Interviewer: How does a binder cover an oily patch interrupted by a serine and bordered by charges? That is the problem at this site on an acyl carrier protein from Acidobacteriota.

Target: MTPTQETIRQTLAPMALAPLPDDEEVSLFEAGVLDSFGLLEAIARLETAFGVKVPDADLVPRRFETLGKIERYFESRRSVAAG

Starting 94-residue minibinder: EELEEEIEELLRRAREELARIRRAEEARRLMIILIFEAEILRDRRDMVEPARRLVRRLRERAEAEAEEADDEDAEEYERVRRLVDALLEILERA

In silico complex, binder last:
């Protein structure tokens, strides 16, 4: 497990409505881990954890649907921000 | 197909209304949540029942916040409530 994925899991675990899946490609919505209220809160917590702002244009549910997608998104944003 | 068209029109309206929410941060947040739910529902029609429960929860939050708000902020919660009611109507027919 990468440090990024570890951070994501640690950030989401306290607010998850169901157990976080071991499989990074499982839909967090279908598994009942996040609903739309939870998704918005999850993004806010992840922004804080990674020190990155998610622009409005990126606020679409499909970008954050799985733990794998979340990892890939924040890794791309950290690379850009680190410069 | 009819459901998808209604959701797309609702999304267009909701995005326009989101741009008009400038004061009440919670109203902006609730509108974003509504848009998220509509987008999920557009992609996942098996999610209708969770959507009904969530959208009813949105309505309750918007009403509660509006009761506590000054007149100008209350208008922004009304923008949210109108779209929430519109989505609930779509979901009741689904």
């Amino acid at each position: 497990m990468t440090p990024t994925q570890e951070t994501i899991r640690q950030t989401l675990a306290p607010m998850a409505l169901a157990p976080l899946p071991d499989d990074e490609e499982v839909s967090l919505f279908e598994a009942g881990v996040l609903d739309s209220f939870g998704l918005l809160e999850a993004i806010a917590r992840l922004e804080t954890a990674f020190g990155v702002k998610v622009p409005d244009a990126d606020l679409v549910p499909r970008r954050f649907e799985t733990l794998g997608k979340i990892e890939r998104y924040f890794e791309s944003r950290r690379s850009v921000a680190a410069g | 197909e009819e459901l998808e068209e209604e959701i797309e029109e609702l999304l267009r309206r909701a995005r326009e209304e989101l741009a008009r929410i400038r004061r009440a941060e919670e109203a902006r947040r609730l509108m974003i949540i509504l848009i998220f739910e509509a987008e999920i529902l557009r992609d996942r029609r098996d999610m209708v029942e969770p959507a009904r429960r969530l959208v009813r929860r949105l309505r309750e939050r918007a009403e509660a916040e509006a009761e506590e708000a000054d007149d100008e902020d209350a208008e922004e919660y009304e923008r949210v409530r109108r779209l929430v009611d519109a989505l609930l109507e779509i979901l009741e027919r689904a």

Designer: All structures and binding effects here are predicted, not measured. The binder's second helix lays I33, F36 and I40 across the patch, while its E37 hydrogen-bonds to target S36. Its third helix covers target F37.

Interviewer: Taking that binder as the reference, what does L30F+E37R do to affinity?

Designer: It sharply lowers predicted affinity. Binder L30 only grazes target F37, whereas E37 holds target S36 by hydrogen bonds, including a backbone one. Arginine probably cannot take over as an acceptor, but the candidate has no reliable pose to inspect.

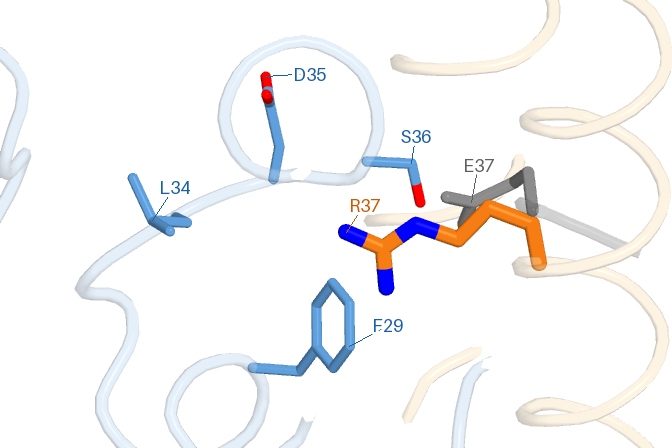
E37R near target D35 and S36, with the old side chain gray, the new orange and target residues blue. Dashes in these pictures mark polar contacts in a single prediction; the discussion ignores those that don't recur across predictions.

Interviewer: Is the binder improved by I33E+E37K+L54R?

Designer: It appears not; modelled binding is far worse, with no dependable placement. Binder I33 and L54 both lie against target S36 and F37, so charging them plausibly spoils a nonpolar surface, while lysine removes E37's acceptor.

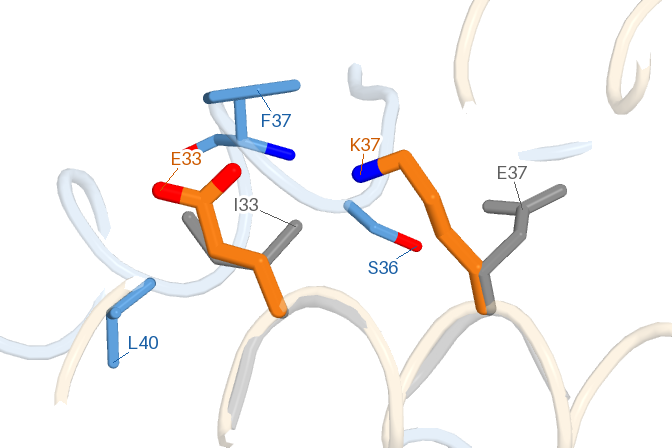
I33E+E37K overlaid on the earlier pose, by target S36, F37 and L40.

Interviewer: Does F36K+I40M+R61K improve binding, or is it a liability?

Designer: It's a severe predicted liability. Binder F36 ordinarily touches target L39, L40, I43, L59 and P61, surroundings ill suited to lysine's charge. That is my suspect, though the new pose is uncertain and three replacements share the blame.

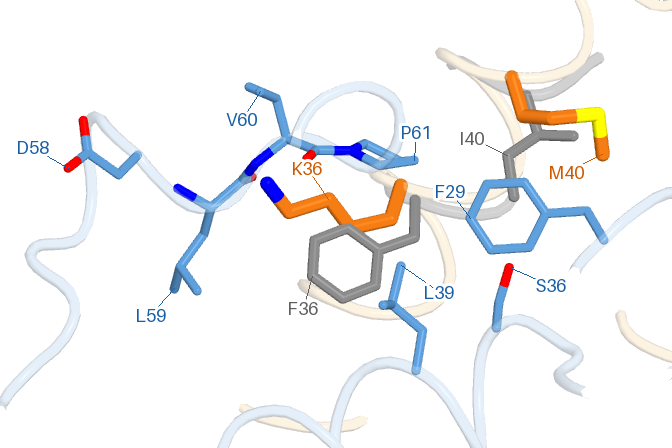
F36K+I40M overlaid on the earlier pose, near target F29, L39 and P61.

Interviewer: What does R29Y+E37T+R44S do to affinity?

Designer: Computed affinity plunges, and no convincing complex emerges. Threonine may be too short for E37's bonds to target S36, and serine cannot reproduce binder R44's salt bridges to target E30 and E65.

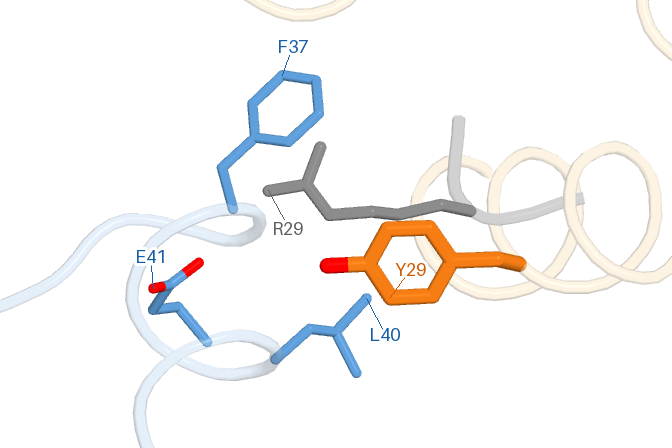
R29Y beside target F37, L40 and E41.

Interviewer: Is I32S+E39D+R57Q an improvement?

Designer: Apparently not; predicted binding worsens greatly. In the reference, I32 meets target L40, E39 meets target P61, and R57 pairs with target D35. Shortening all three could loosen those contacts, but the new arrangement is unresolved.

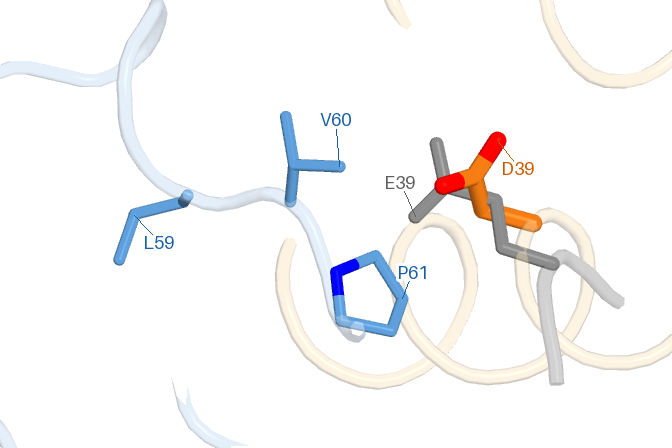
E39D beside target L59, V60 and P61.

Interviewer: Does R29H+F36Y+E37Y help or hurt?

Designer: It hurts badly in the prediction, leaving no trustworthy pose. One tyrosine adds a hydroxyl where binder F36 has nonpolar partners; the other substitutes a bulky ring for the carboxylate at target S36. Either could be costly.

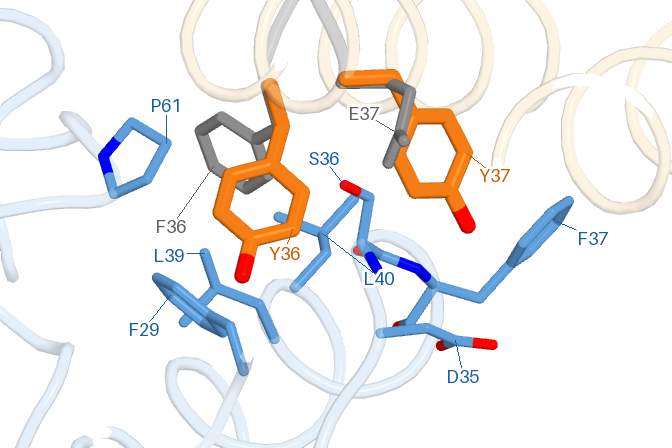
F36Y+E37Y overlaid on the earlier pose, near target S36, L39 and L40.

Interviewer: What happens to affinity with E37D+E39A?

Designer: It is expected to fall steeply, and the placement becomes uncertain. Aspartate keeps the charge but shortens the reach toward target S36, suggesting that geometry matters. However, alanine also trims the side chain resting on target P61.

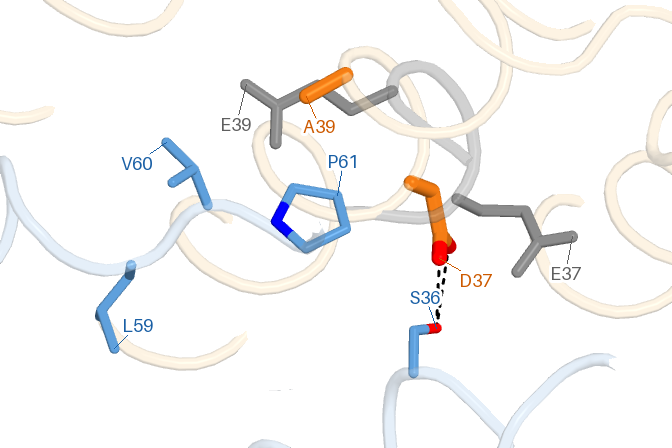
E37D+E39A with target S36, L59, V60 and P61.

Interviewer: Is the binder improved by D46H+Y77F+A86R?

Designer: It appears so; predicted binding improves, and this candidate becomes the reference. Binder loop residue D46 has no lasting contact, whereas H46 touches and hydrogen-bonds to target E30. Exchanging an acid for a donor near a carboxylate makes sense, although the two fourth-helix replacements, which make no steady contact, may contribute indirectly.

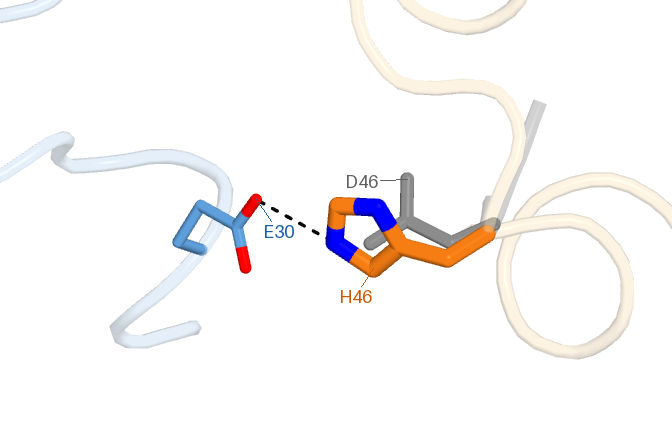
D46H beside target E30.

Interviewer: Is I33S+M47G a benefit or a liability?

Designer: A large computed liability, with no credible pose. In the reference, I33 covers target S36, F37 and L40, and loop residue M47 lies against target F29 and E30. Such small replacements presumably give up much of that packing.

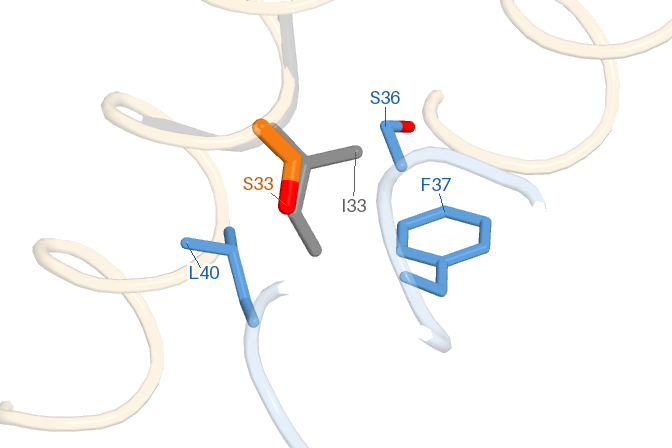
I33S with target S36, F37 and L40.

Interviewer: What does F36T+M47Y do to affinity?

Designer: It lowers modelled affinity drastically. Threonine probably cannot span the five target residues around binder F36, and tyrosine may fit poorly where flexible M47 sits. Without a settled pose, both remain inferences.

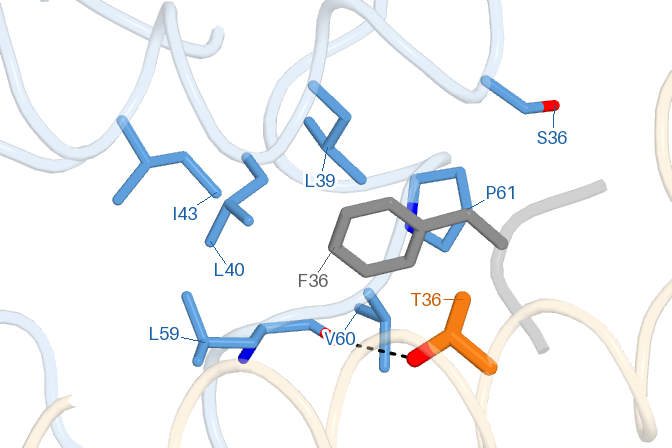
F36T among target L39, L40, I43, L59 and P61.

Interviewer: Does R44H+R61E make a better binder?

Designer: The prediction says so, and both replacements enter the reference. Binder H44 trades arginine's salt bridges for hydrogen bonds to the same target residues, E30 and E65. On the third helix, E61 settles against target F37, which R61 only brushes. Either may outweigh the loss of binder R57's salt bridge to target D35.

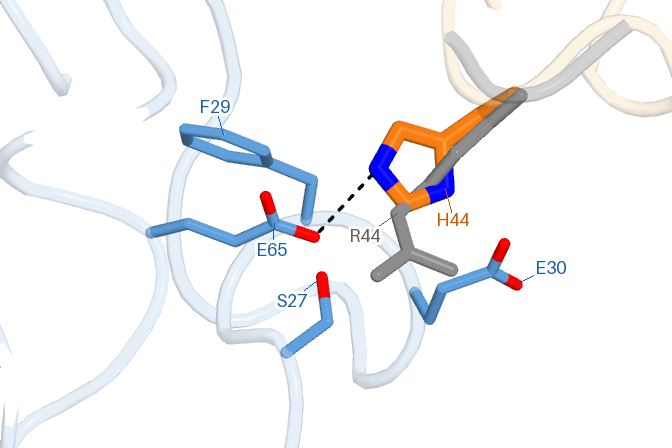
R44H near target F29, E30 and E65.

Interviewer: Does E1S+L88I improve binding or impair it?

Designer: It improves predicted binding and is carried forward. Neither the binder's first residue nor position 88, in its fourth helix, steadily touches the target before or after. Binder L54 loses contact with target D35, but the contacts don't explain the gain.

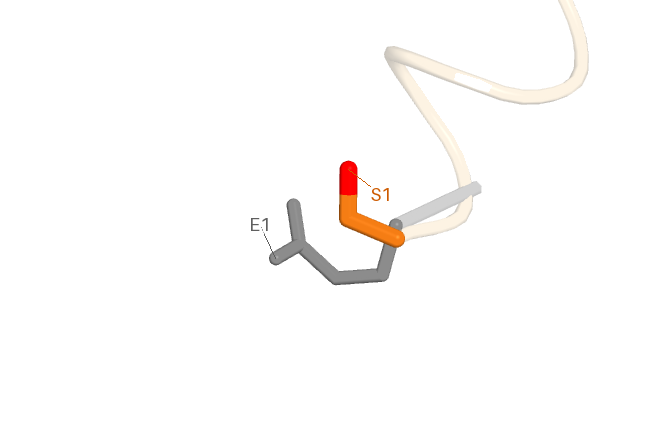
E1S, with no target residue close enough to draw.

Interviewer: How does E37K+R57P+L58M affect affinity?

Designer: Computed affinity drops sharply. Binder K37 leans on target F37 instead of hydrogen-bonding to target S36. Binder positions 57 and 58 both let go of that ring, as does I33. Proline may also distort the third helix.

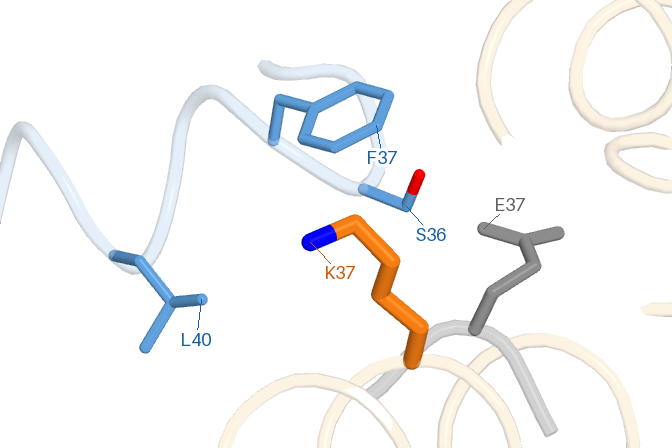
E37K beside target S36, F37 and L40.

Interviewer: Is the binder improved by F36I+E37I?

Designer: It appears not; modelled binding worsens. Binder I36 keeps target L39 and P61 and gains S36, but no longer reaches L40, I43 or L59. Binder I37 retains only the backbone hydrogen bond to target S36. Both losses plausibly matter.

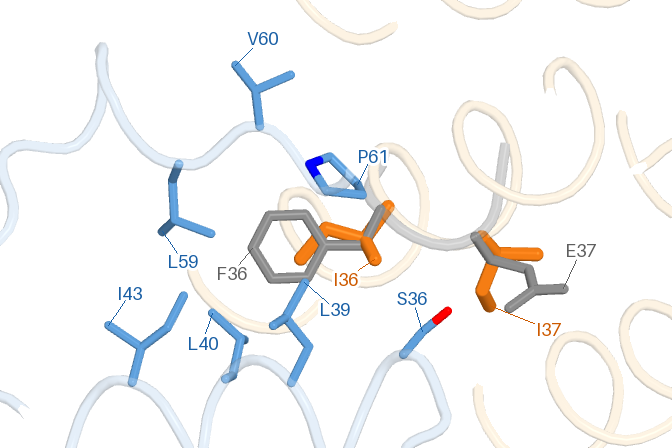
F36I+E37I among target S36, L39, L40, I43 and P61.

Interviewer: Does I40L+R57E help, or is it a liability?

Designer: It's a major predicted liability. Binder L40 keeps isoleucine's partners, target F29 and P61, and adds S36, yet binder I33 loses target S36 and F37. Binder E57 scarcely reaches the F37 ring that arginine covers, and may be repelled by target D35. Neither replacement is tested alone.

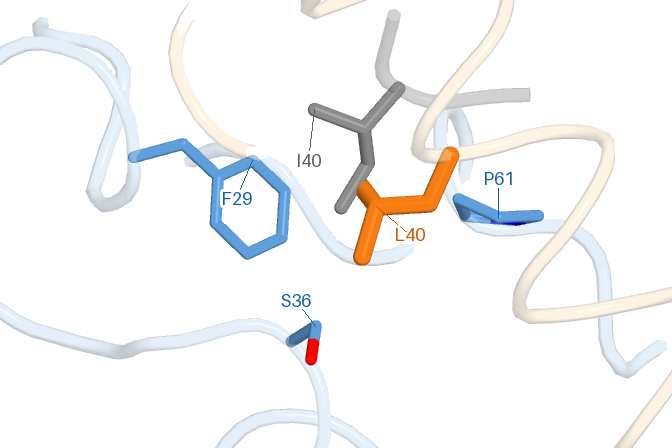
I40L with target F29, S36 and P61.

Interviewer: What does H44R+L54Y do to affinity?

Designer: It greatly lowers expected affinity. Binder R44 regains its salt bridges, while Y54 touches target D35 instead of S36 and F37. Binder E37 also loses its backbone hydrogen bond, and E61 leaves target F37. Since earlier references accommodate R44, I suspect the bulky tyrosine.

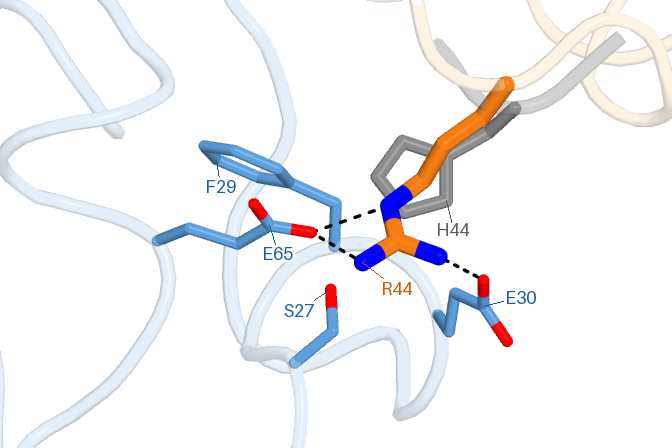
H44R near target F29, E30 and E65.

Interviewer: Is F36I+D43Y an improvement?

Designer: Seemingly not; computed binding weakens. Binder I36 again misses target L40, I43 and L59. At the end of the second helix, D43's salt bridge to target R62 gives way to tyrosine packing. Binder R42 no longer sits near that like charge, but any relief seems insufficient.

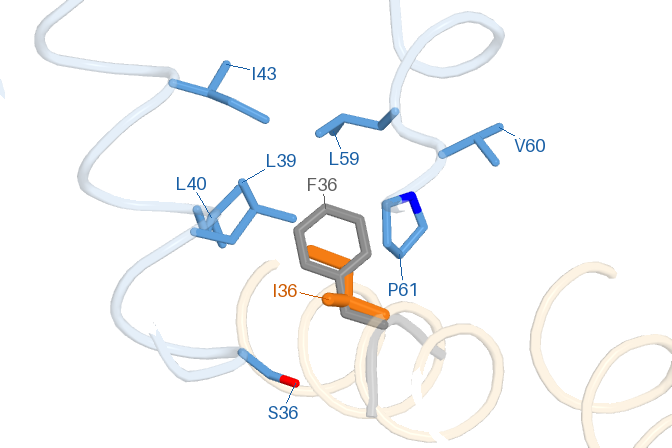
F36I among target L39, L40, I43, L59 and P61.

Interviewer: Does I33E+D43E+E61I strengthen binding or undermine it?

Designer: It severely undermines predicted binding. Binder E43 keeps the bridge to target R62, and I61 still meets target F37. Binder E33, however, loses target S36 and puts charge against target F37 and L40, making it the likeliest cause. Nearby, binder E37 loses its backbone hydrogen bond and F36 leaves target I43.

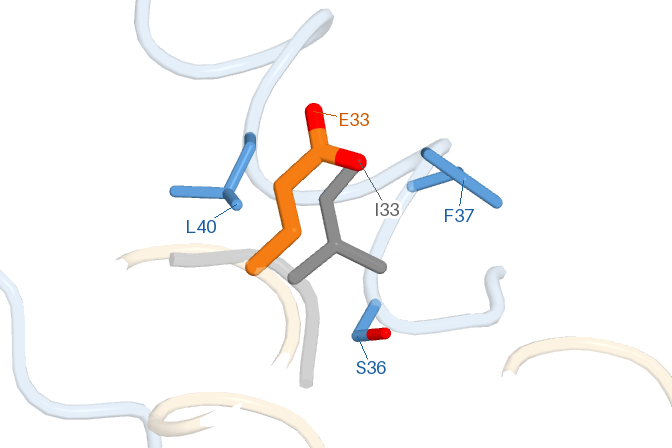
I33E beside target S36, F37 and L40.

Interviewer: Which design comes out best?

Designer: The one carrying E1S+R44H+D46H+R61E+Y77F+A86R+L88I. It is predicted to bind far better than the starting design, with a confidently modelled interface.

Final sequence: SELEEEIEELLRRAREELARIRRAEEARRLMIILIFEAEILRDHRHMVEPARRLVRRLREEAEAEAEEADDEDAEEFERVRRLVDRLIEILERA

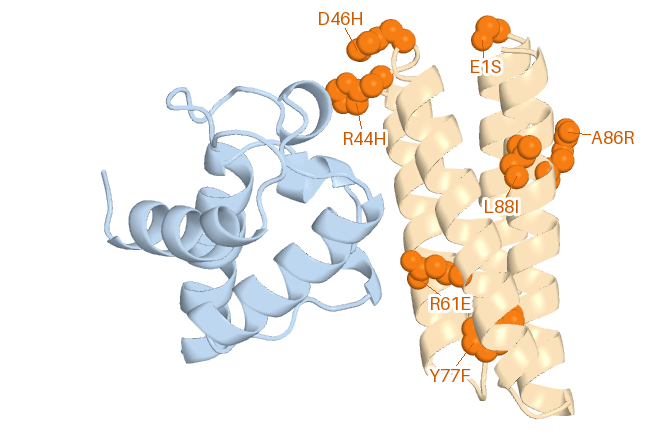
The final complex, with the target pale blue, the binder pale orange and side chains that differ from the start as orange spheres.

Interviewer: So what does this target want from a binder?

Designer: The predictions favor a nonpolar second-helix face: F36 reaching target L39, L40, I43, L59 and P61, I33 over target F37 and L40, and I40 against target F29 and P61. Within that face they favor glutamate at 37 for hydrogen bonds to target S36. Every candidate altering binder position 33, 36 or 37 fares worse, though always alongside other replacements.

Around the edge, the favored design offers loop histidines at 44 and 46 to the target's acidic rim, D43 to target R62, and L54, R57, L58 and E61 as packing around target F37. The predictions argue against charging or shrinking the central hydrophobic side chains, shortening or reversing the acid at 37, and disturbing the third helix where it covers that ring.